Q: The target is a DUF2783 domain-containing protein.

Target sequence: MPRATRNLRKTLDAVAENNETAAFDLMRAVEKLSDEVLRQRLLNTIHRLNQDAHELREARDAVERVSVKLA

Starting minibinder sequence: SDDLDANGLTPAERLARQIERNLATLRPISATLMYYVRKFLAAVDKYVADPPDSPEAKKTKKKILEYADAILDTAEILRRFVRGFL

A: All structures and outcomes here are model predictions, and none is an experimental measurement.

Q: What happens with Met34 to Leu and Val44 to Leu, both in the binder's first helix?

A: The pair is disfavored by the calculation, so the starting design remains the template, the best design so far. Leu34 lies against target Asn18 and Ala22, and Leu44 against target Ala29 and Leu33, just as the original residues do. Nearby, binder Leu41 loses target Leu26 and binder Tyr47 loses target Leu33. The new shapes may disturb their neighbors, but neither substitution can be blamed alone.

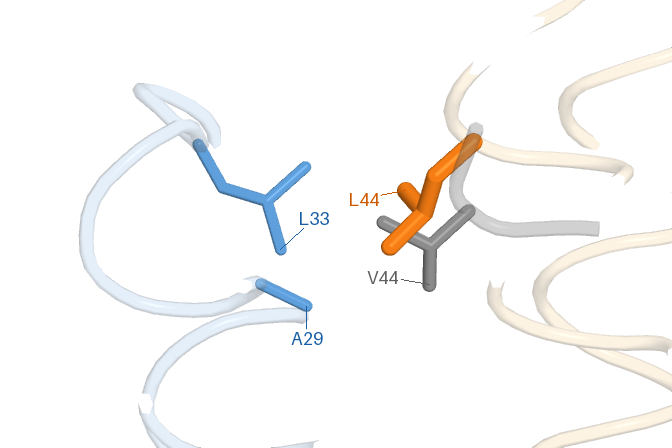
Val44 to Leu beside target Ala29 and Leu33, with the old side chain gray, the new one orange and target residues blue. Only one of the repeated predictions is pictured each time, with dashes for its possible hydrogen bonds; the text counts only contacts that most of the models share.

Q: What about binder Leu33 to Tyr together with Val48 to Gln?

A: This variant is far less likely to bind, by the model. In the template, binder Leu33 meets target Leu49, and binder Val48 rests on target Lys32. The variant cannot be placed reliably on the target, so its contacts are unknown. Both substitutions bring polar groups to hydrophobic positions, and either could be responsible.

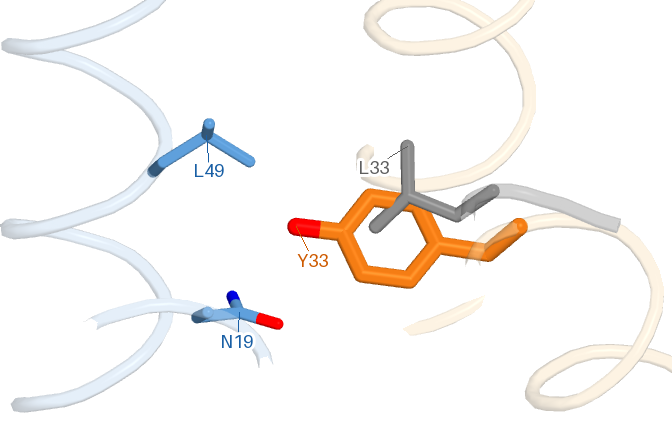
Binder Leu33 to Tyr, with target Asn19 and Leu49.

Q: And binder Val44 to Met on its own?

A: Predicted affinity decreases sharply, and again no dependable binding arrangement emerges. Valine sits against target Ala29 and Leu33. Methionine is also hydrophobic but longer, which suggests that this spot has room only for a compact side chain. That would also fit the earlier variant containing Leu44.

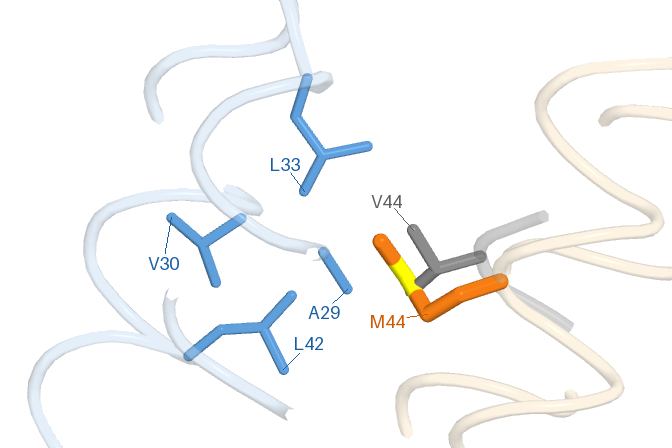
Val44 to Met among target Ala29, Val30, Leu33 and Leu42.

Q: In the binder's second helix, what does Arg79 to Glu do?

A: The modelled interface improves, and this variant becomes the template. Arginine forms salt bridges with target Asp52 and Glu55 and a hydrogen bond to target Gln51, but it lies close to the positive target Arg48. Glutamate reverses the pattern, pairing with Arg48 while sitting near the negative Asp52 and Glu55. Relieving repulsion with Arg48 may outweigh the losses, though the contacts alone do not settle that balance.

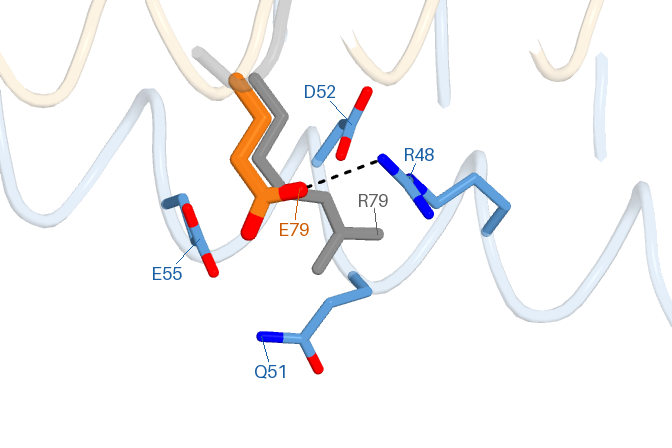
Arg79 to Glu, with target Arg48, Gln51, Asp52 and Glu55.

Q: How does binder Met34 to Arg fare?

A: It is predicted to be deleterious, so methionine stays. Arginine keeps the contact with target Asn18 and adds a hydrogen bond to it. However, binder Leu41 loses target Leu26, and binder Tyr47 and Lys61 lose target Leu38. The new bond and some added packing along the second helix apparently do not repay those losses.

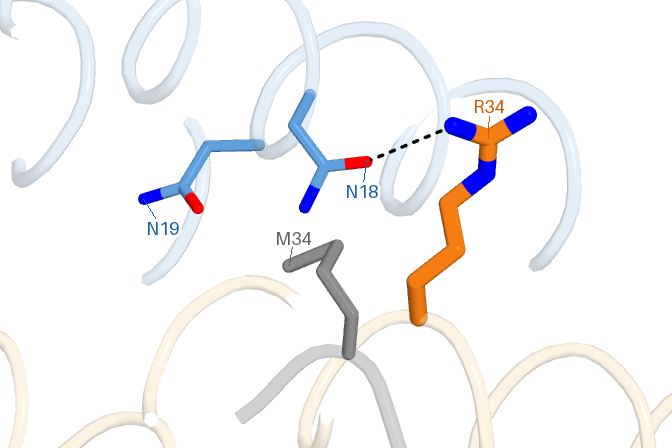
Met34 to Arg near target Asn18 and Asn19.

Q: What follows from Ile19 to Gln, early in the binder's first helix?

A: Predicted affinity increases greatly, and Gln19 joins the template. Isoleucine offers only nonpolar contact with target Ala4, Thr5 and Leu8. Glutamine still lies against Thr5 and Leu8, and it hydrogen bonds to both the side chain and the backbone of Thr5. Its amide plausibly anchors this end of the target. Binder Leu15, Asn22 and Phe85 also gain contacts with target Val66, Leu8 and Ala59, respectively.

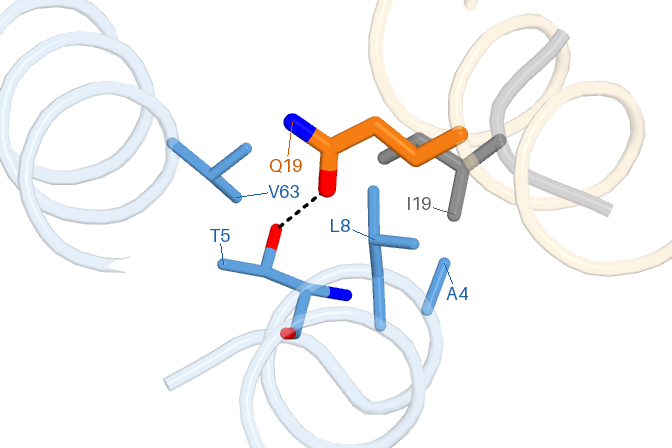
Ile19 to Gln, with target Ala4, Thr5, Leu8 and Val63.

Q: What about binder Leu65 to Tyr?

A: The substitution is predicted to be neutral, and the template keeps leucine. Both side chains rest on target Leu38 and Arg41, and tyrosine adds a hydrogen bond to target Asp35. Meanwhile, binder Tyr47 and Lys61 lose touch with target Leu38, so gains and losses may cancel.

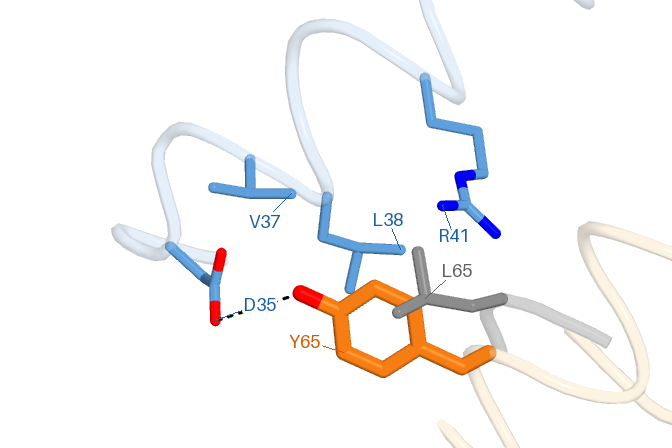
Leu65 to Tyr beside target Asp35, Val37, Leu38 and Arg41.

Q: And Arg83 to Tyr, near the binder's C-terminus?

A: Predicted affinity is about the same, so arginine stays. Its salt bridge with target Glu55 disappears, and tyrosine finds no lasting partner. Binder Val82 picks up target Leu56, which may compensate, or the salt bridge may simply contribute little.

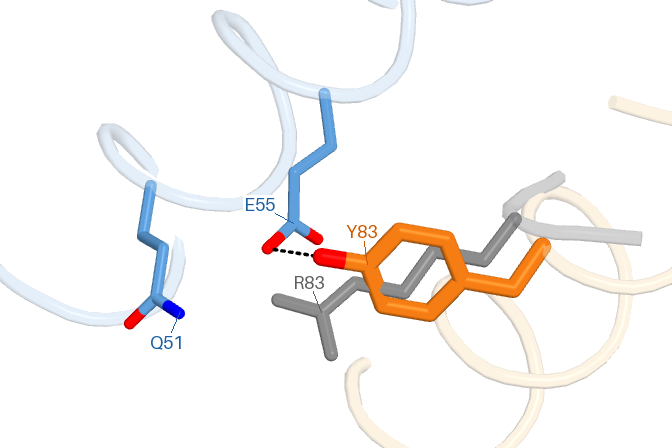
Arg83 to Tyr, with target Gln51 and Glu55.

Q: What comes of combining Glu20 to Asp and Tyr47 to Phe in the binder?

A: The combination is favored by the calculation, and both enter the template. Glu20 only grazes target Ala4, whereas Asp20 forms a salt bridge with target Arg3. Phe47 keeps tyrosine's contacts with target Leu33 and Leu38, and shedding the hydroxyl may suit those hydrophobic neighbors. Because the substitutions come together, neither can take the credit.

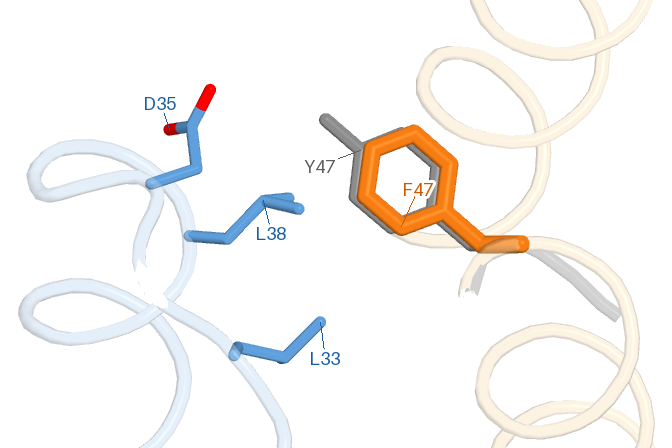
Tyr47 to Phe near target Leu33, Asp35 and Leu38.

Q: How does binder Val48 to Trp compare?

A: The modelled interface deteriorates severely. Valine only brushes target Lys32 in this template, while tryptophan lies against it and hydrogen bonds to its backbone. Yet binder Val44 loses target Ala29, and binder Leu41 loses target Leu26. The bulky ring may displace neighboring hydrophobic packing that matters more than the contacts gained.

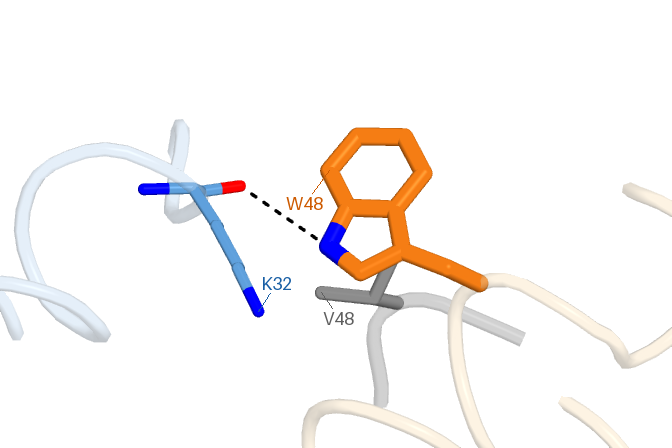
Val48 to Trp beside target Lys32.

Q: What does binder Pro11 to Ile do?

A: The calculation shows no real preference, and proline is retained. Isoleucine turns a glancing contact with target Leu70 into fuller packing, while binder Phe47 loses target Leu38 and binder Phe85 loses target Val63. Extra hydrophobic contact at this edge seems to bring no net gain.

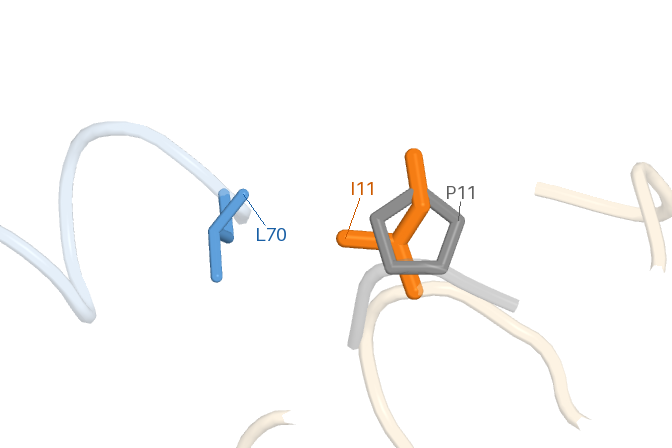
Pro11 to Ile beside target Leu70.

Q: What about binder Arg83 to Tyr, now with Asp20 and Phe47 in the template?

A: It is again predicted to be neutral and is not carried forward. As before, the salt bridge to target Glu55 goes, and tyrosine makes no persistent contact in its place. The same result in both backgrounds suggests that this bridge is dispensable.

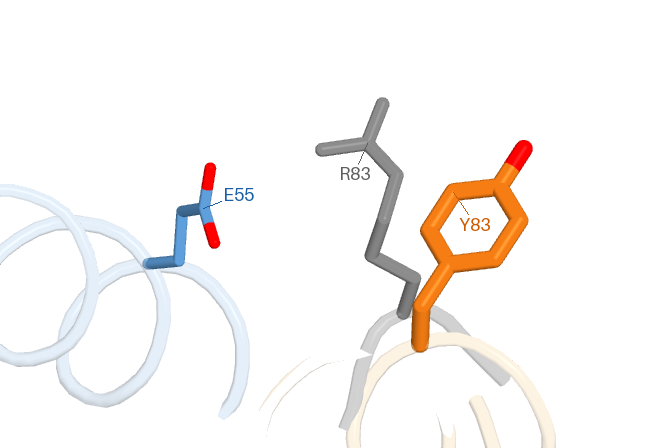
Arg83 to Tyr, with target Glu55.

Q: And binder Asp20 to Trp?

A: By the model, this variant is about as likely to bind as the template, which keeps Asp20. Tryptophan gives up the salt bridge with target Arg3 and does not settle against the target. Binder Leu15 also loses target Val66, Ser67 and Leu70, while binder Ser30 gains a hydrogen bond to target Asn18. The Arg3 bridge therefore appears inessential too.

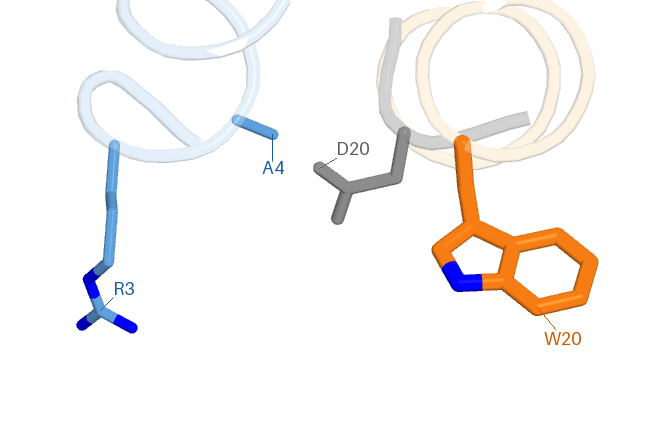
Asp20 to Trp near target Arg3 and Ala4.

Q: What happens with binder Met34 to Tyr plus Val48 to Tyr?

A: The calculation strongly disfavors the pair. Tyr34 loses methionine's packing against target Asn18 and Ala22 and finds no stable replacement. Tyr48 contacts target Lys32 and Leu33 and hydrogen bonds to their backbone, but binder Val44 loses target Leu33 and binder Phe47 loses target Leu38. This resembles the Trp48 variant, although either substitution could contribute here.

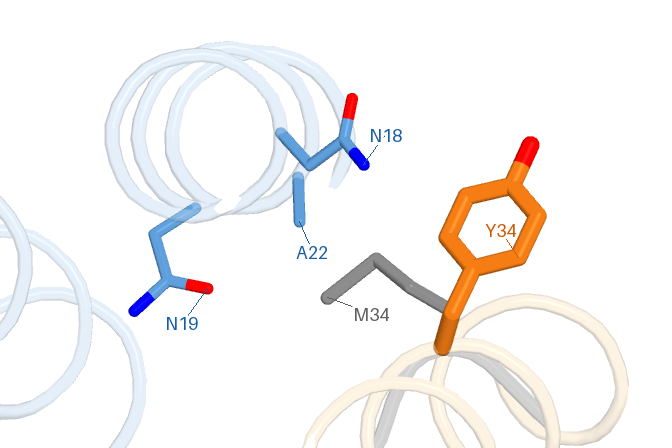
Met34 to Tyr, with target Asn18, Asn19 and Ala22.

Q: How does binder Leu23 to Tyr fare?

A: Predicted affinity holds steady, and leucine remains. Tyrosine meets the same target residues, Asn7, Leu8 and Thr11. This partly polar patch seems to accommodate the ring, but the hydroxyl gains no hydrogen bond to the target.

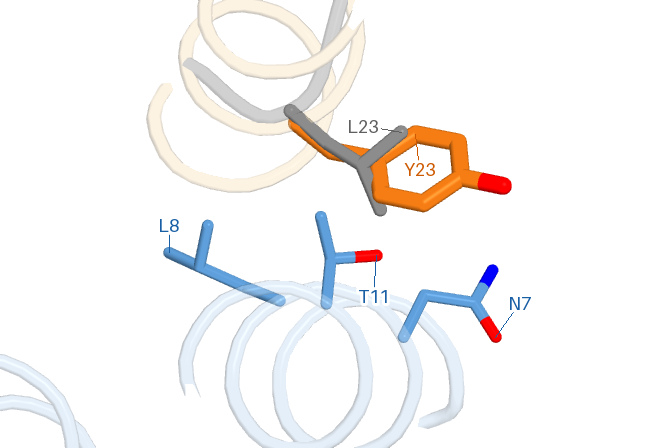
Leu23 to Tyr against target Asn7, Leu8 and Thr11.

Q: What about Ala75 to Asn in the binder's second helix?

A: It is neither favored nor disfavored by the calculation, so alanine stays. Alanine scarcely reaches target Arg48 and Asp52, whereas asparagine touches target Leu49 and hydrogen bonds to Asp52. The cost of taking an amide out of water may offset that bond, as may the contacts binder Phe47 and Lys61 lose with target Leu38.

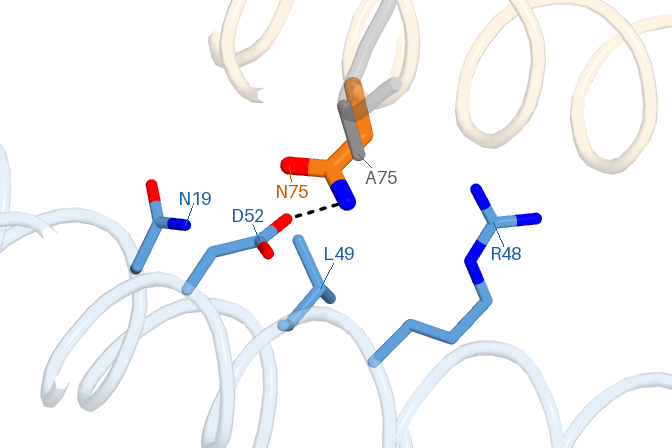
Ala75 to Asn among target Asn19, Arg48, Leu49 and Asp52.

Q: What does binder Phe40 to Ala do?

A: It is predicted to be beneficial, and Ala40 enters the template. Phenylalanine lies against target Leu26 and Leu42, while alanine only skims Leu26. Other binder residues take over, with Val37 reaching target Leu26 and Ile64 reaching target Leu42. Removing the ring may let the helices fit together more closely. The gain comes even though binder Asp20 loses its salt bridge to target Arg3.

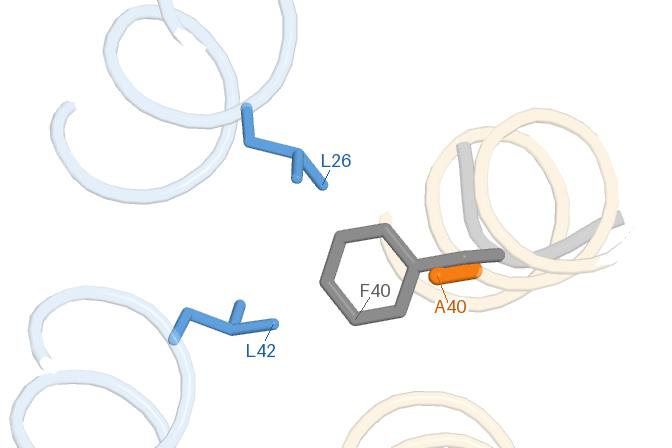
Phe40 to Ala beside target Leu26 and Leu42.

Q: And binder Leu65 to Tyr on this template?

A: The modelled interface is about as good as before, so leucine is kept. Tyrosine preserves the packing against target Leu38 and Arg41, this time hydrogen bonding to the backbone of Leu38. Binder Phe47 loses that same leucine, and again an added bond from position 65 brings no evident advantage.

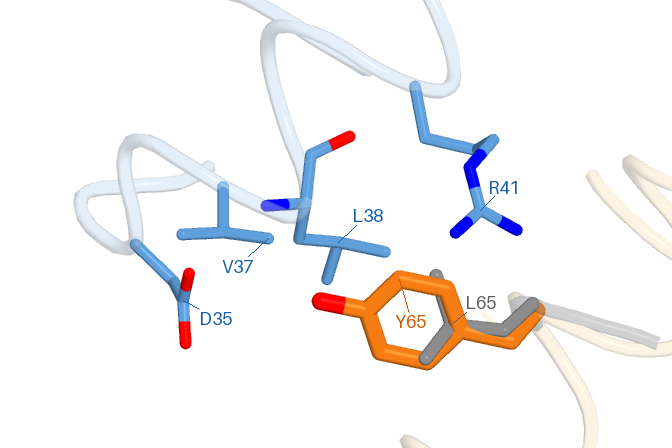
Leu65 to Tyr, with target Asp35, Val37, Leu38 and Arg41.

Q: Which design ranks best overall?

A: The one carrying Ile19 to Gln, Glu20 to Asp, Phe40 to Ala, Tyr47 to Phe and Arg79 to Glu. By the model, it is far more likely to bind than the starting design, and its interface is predicted with confidence.

Final minibinder sequence: SDDLDANGLTPAERLARQQDRNLATLRPISATLMYYVRKALAAVDKFVADPPDSPEAKKTKKKILEYADAILDTAEILERFVRGFL

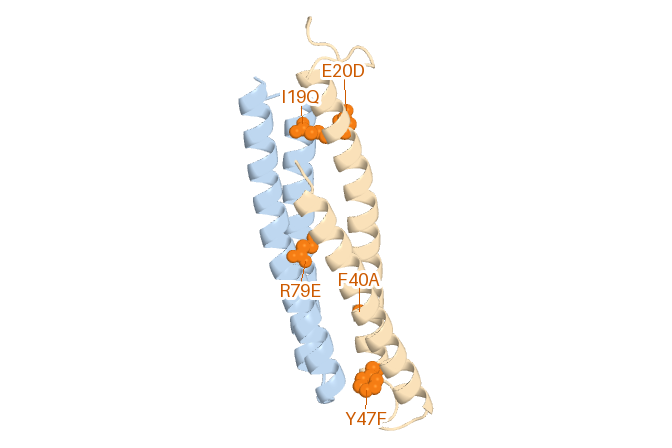
The whole final complex, with the target pale blue, the binder pale orange and side chains that differ from the start as orange spheres.

Q: What does this target want from a binder?

A: The predictions favor a long, largely hydrophobic face across both binder helices. On the first, Leu26 meets target Leu12 and Val15, Val37 and Leu41 meet target Leu26, and Val44 and Phe47 meet target Leu33. On the second, Ile64 and Leu65 cover target Leu38, and Ile71 and Leu72 cover target Thr45. Binder Phe85 lies against target Leu8, Leu12, Ala59 and Val63. Salt bridges join binder Asp45, Lys61 and Asp69 to target Lys32, Asp35 and Arg41, respectively. Many of these positions are not varied here, so their importance is inferred from contacts.

The clearest predicted preferences in the binder are glutamine at 19 to hydrogen bond with target Thr5, a small side chain at 40, and compact valine at 44. Glutamate is favored over arginine at 79, although its bridge to target Arg48 is absent from the final model. Asp20 and Phe47 are supported only as a pair, and every variant replacing Met34 is disfavored. Binder positions 11, 20, 23, 65, 75 and 83 tolerate the single substitutions tried, without benefit.

The predictions argue against longer side chains at binder position 44, large aromatics at 48, arginine at 34, and Tyr33 combined with Gln48. They also suggest avoiding new hydrogen bonds that come at the expense of the surrounding hydrophobic packing.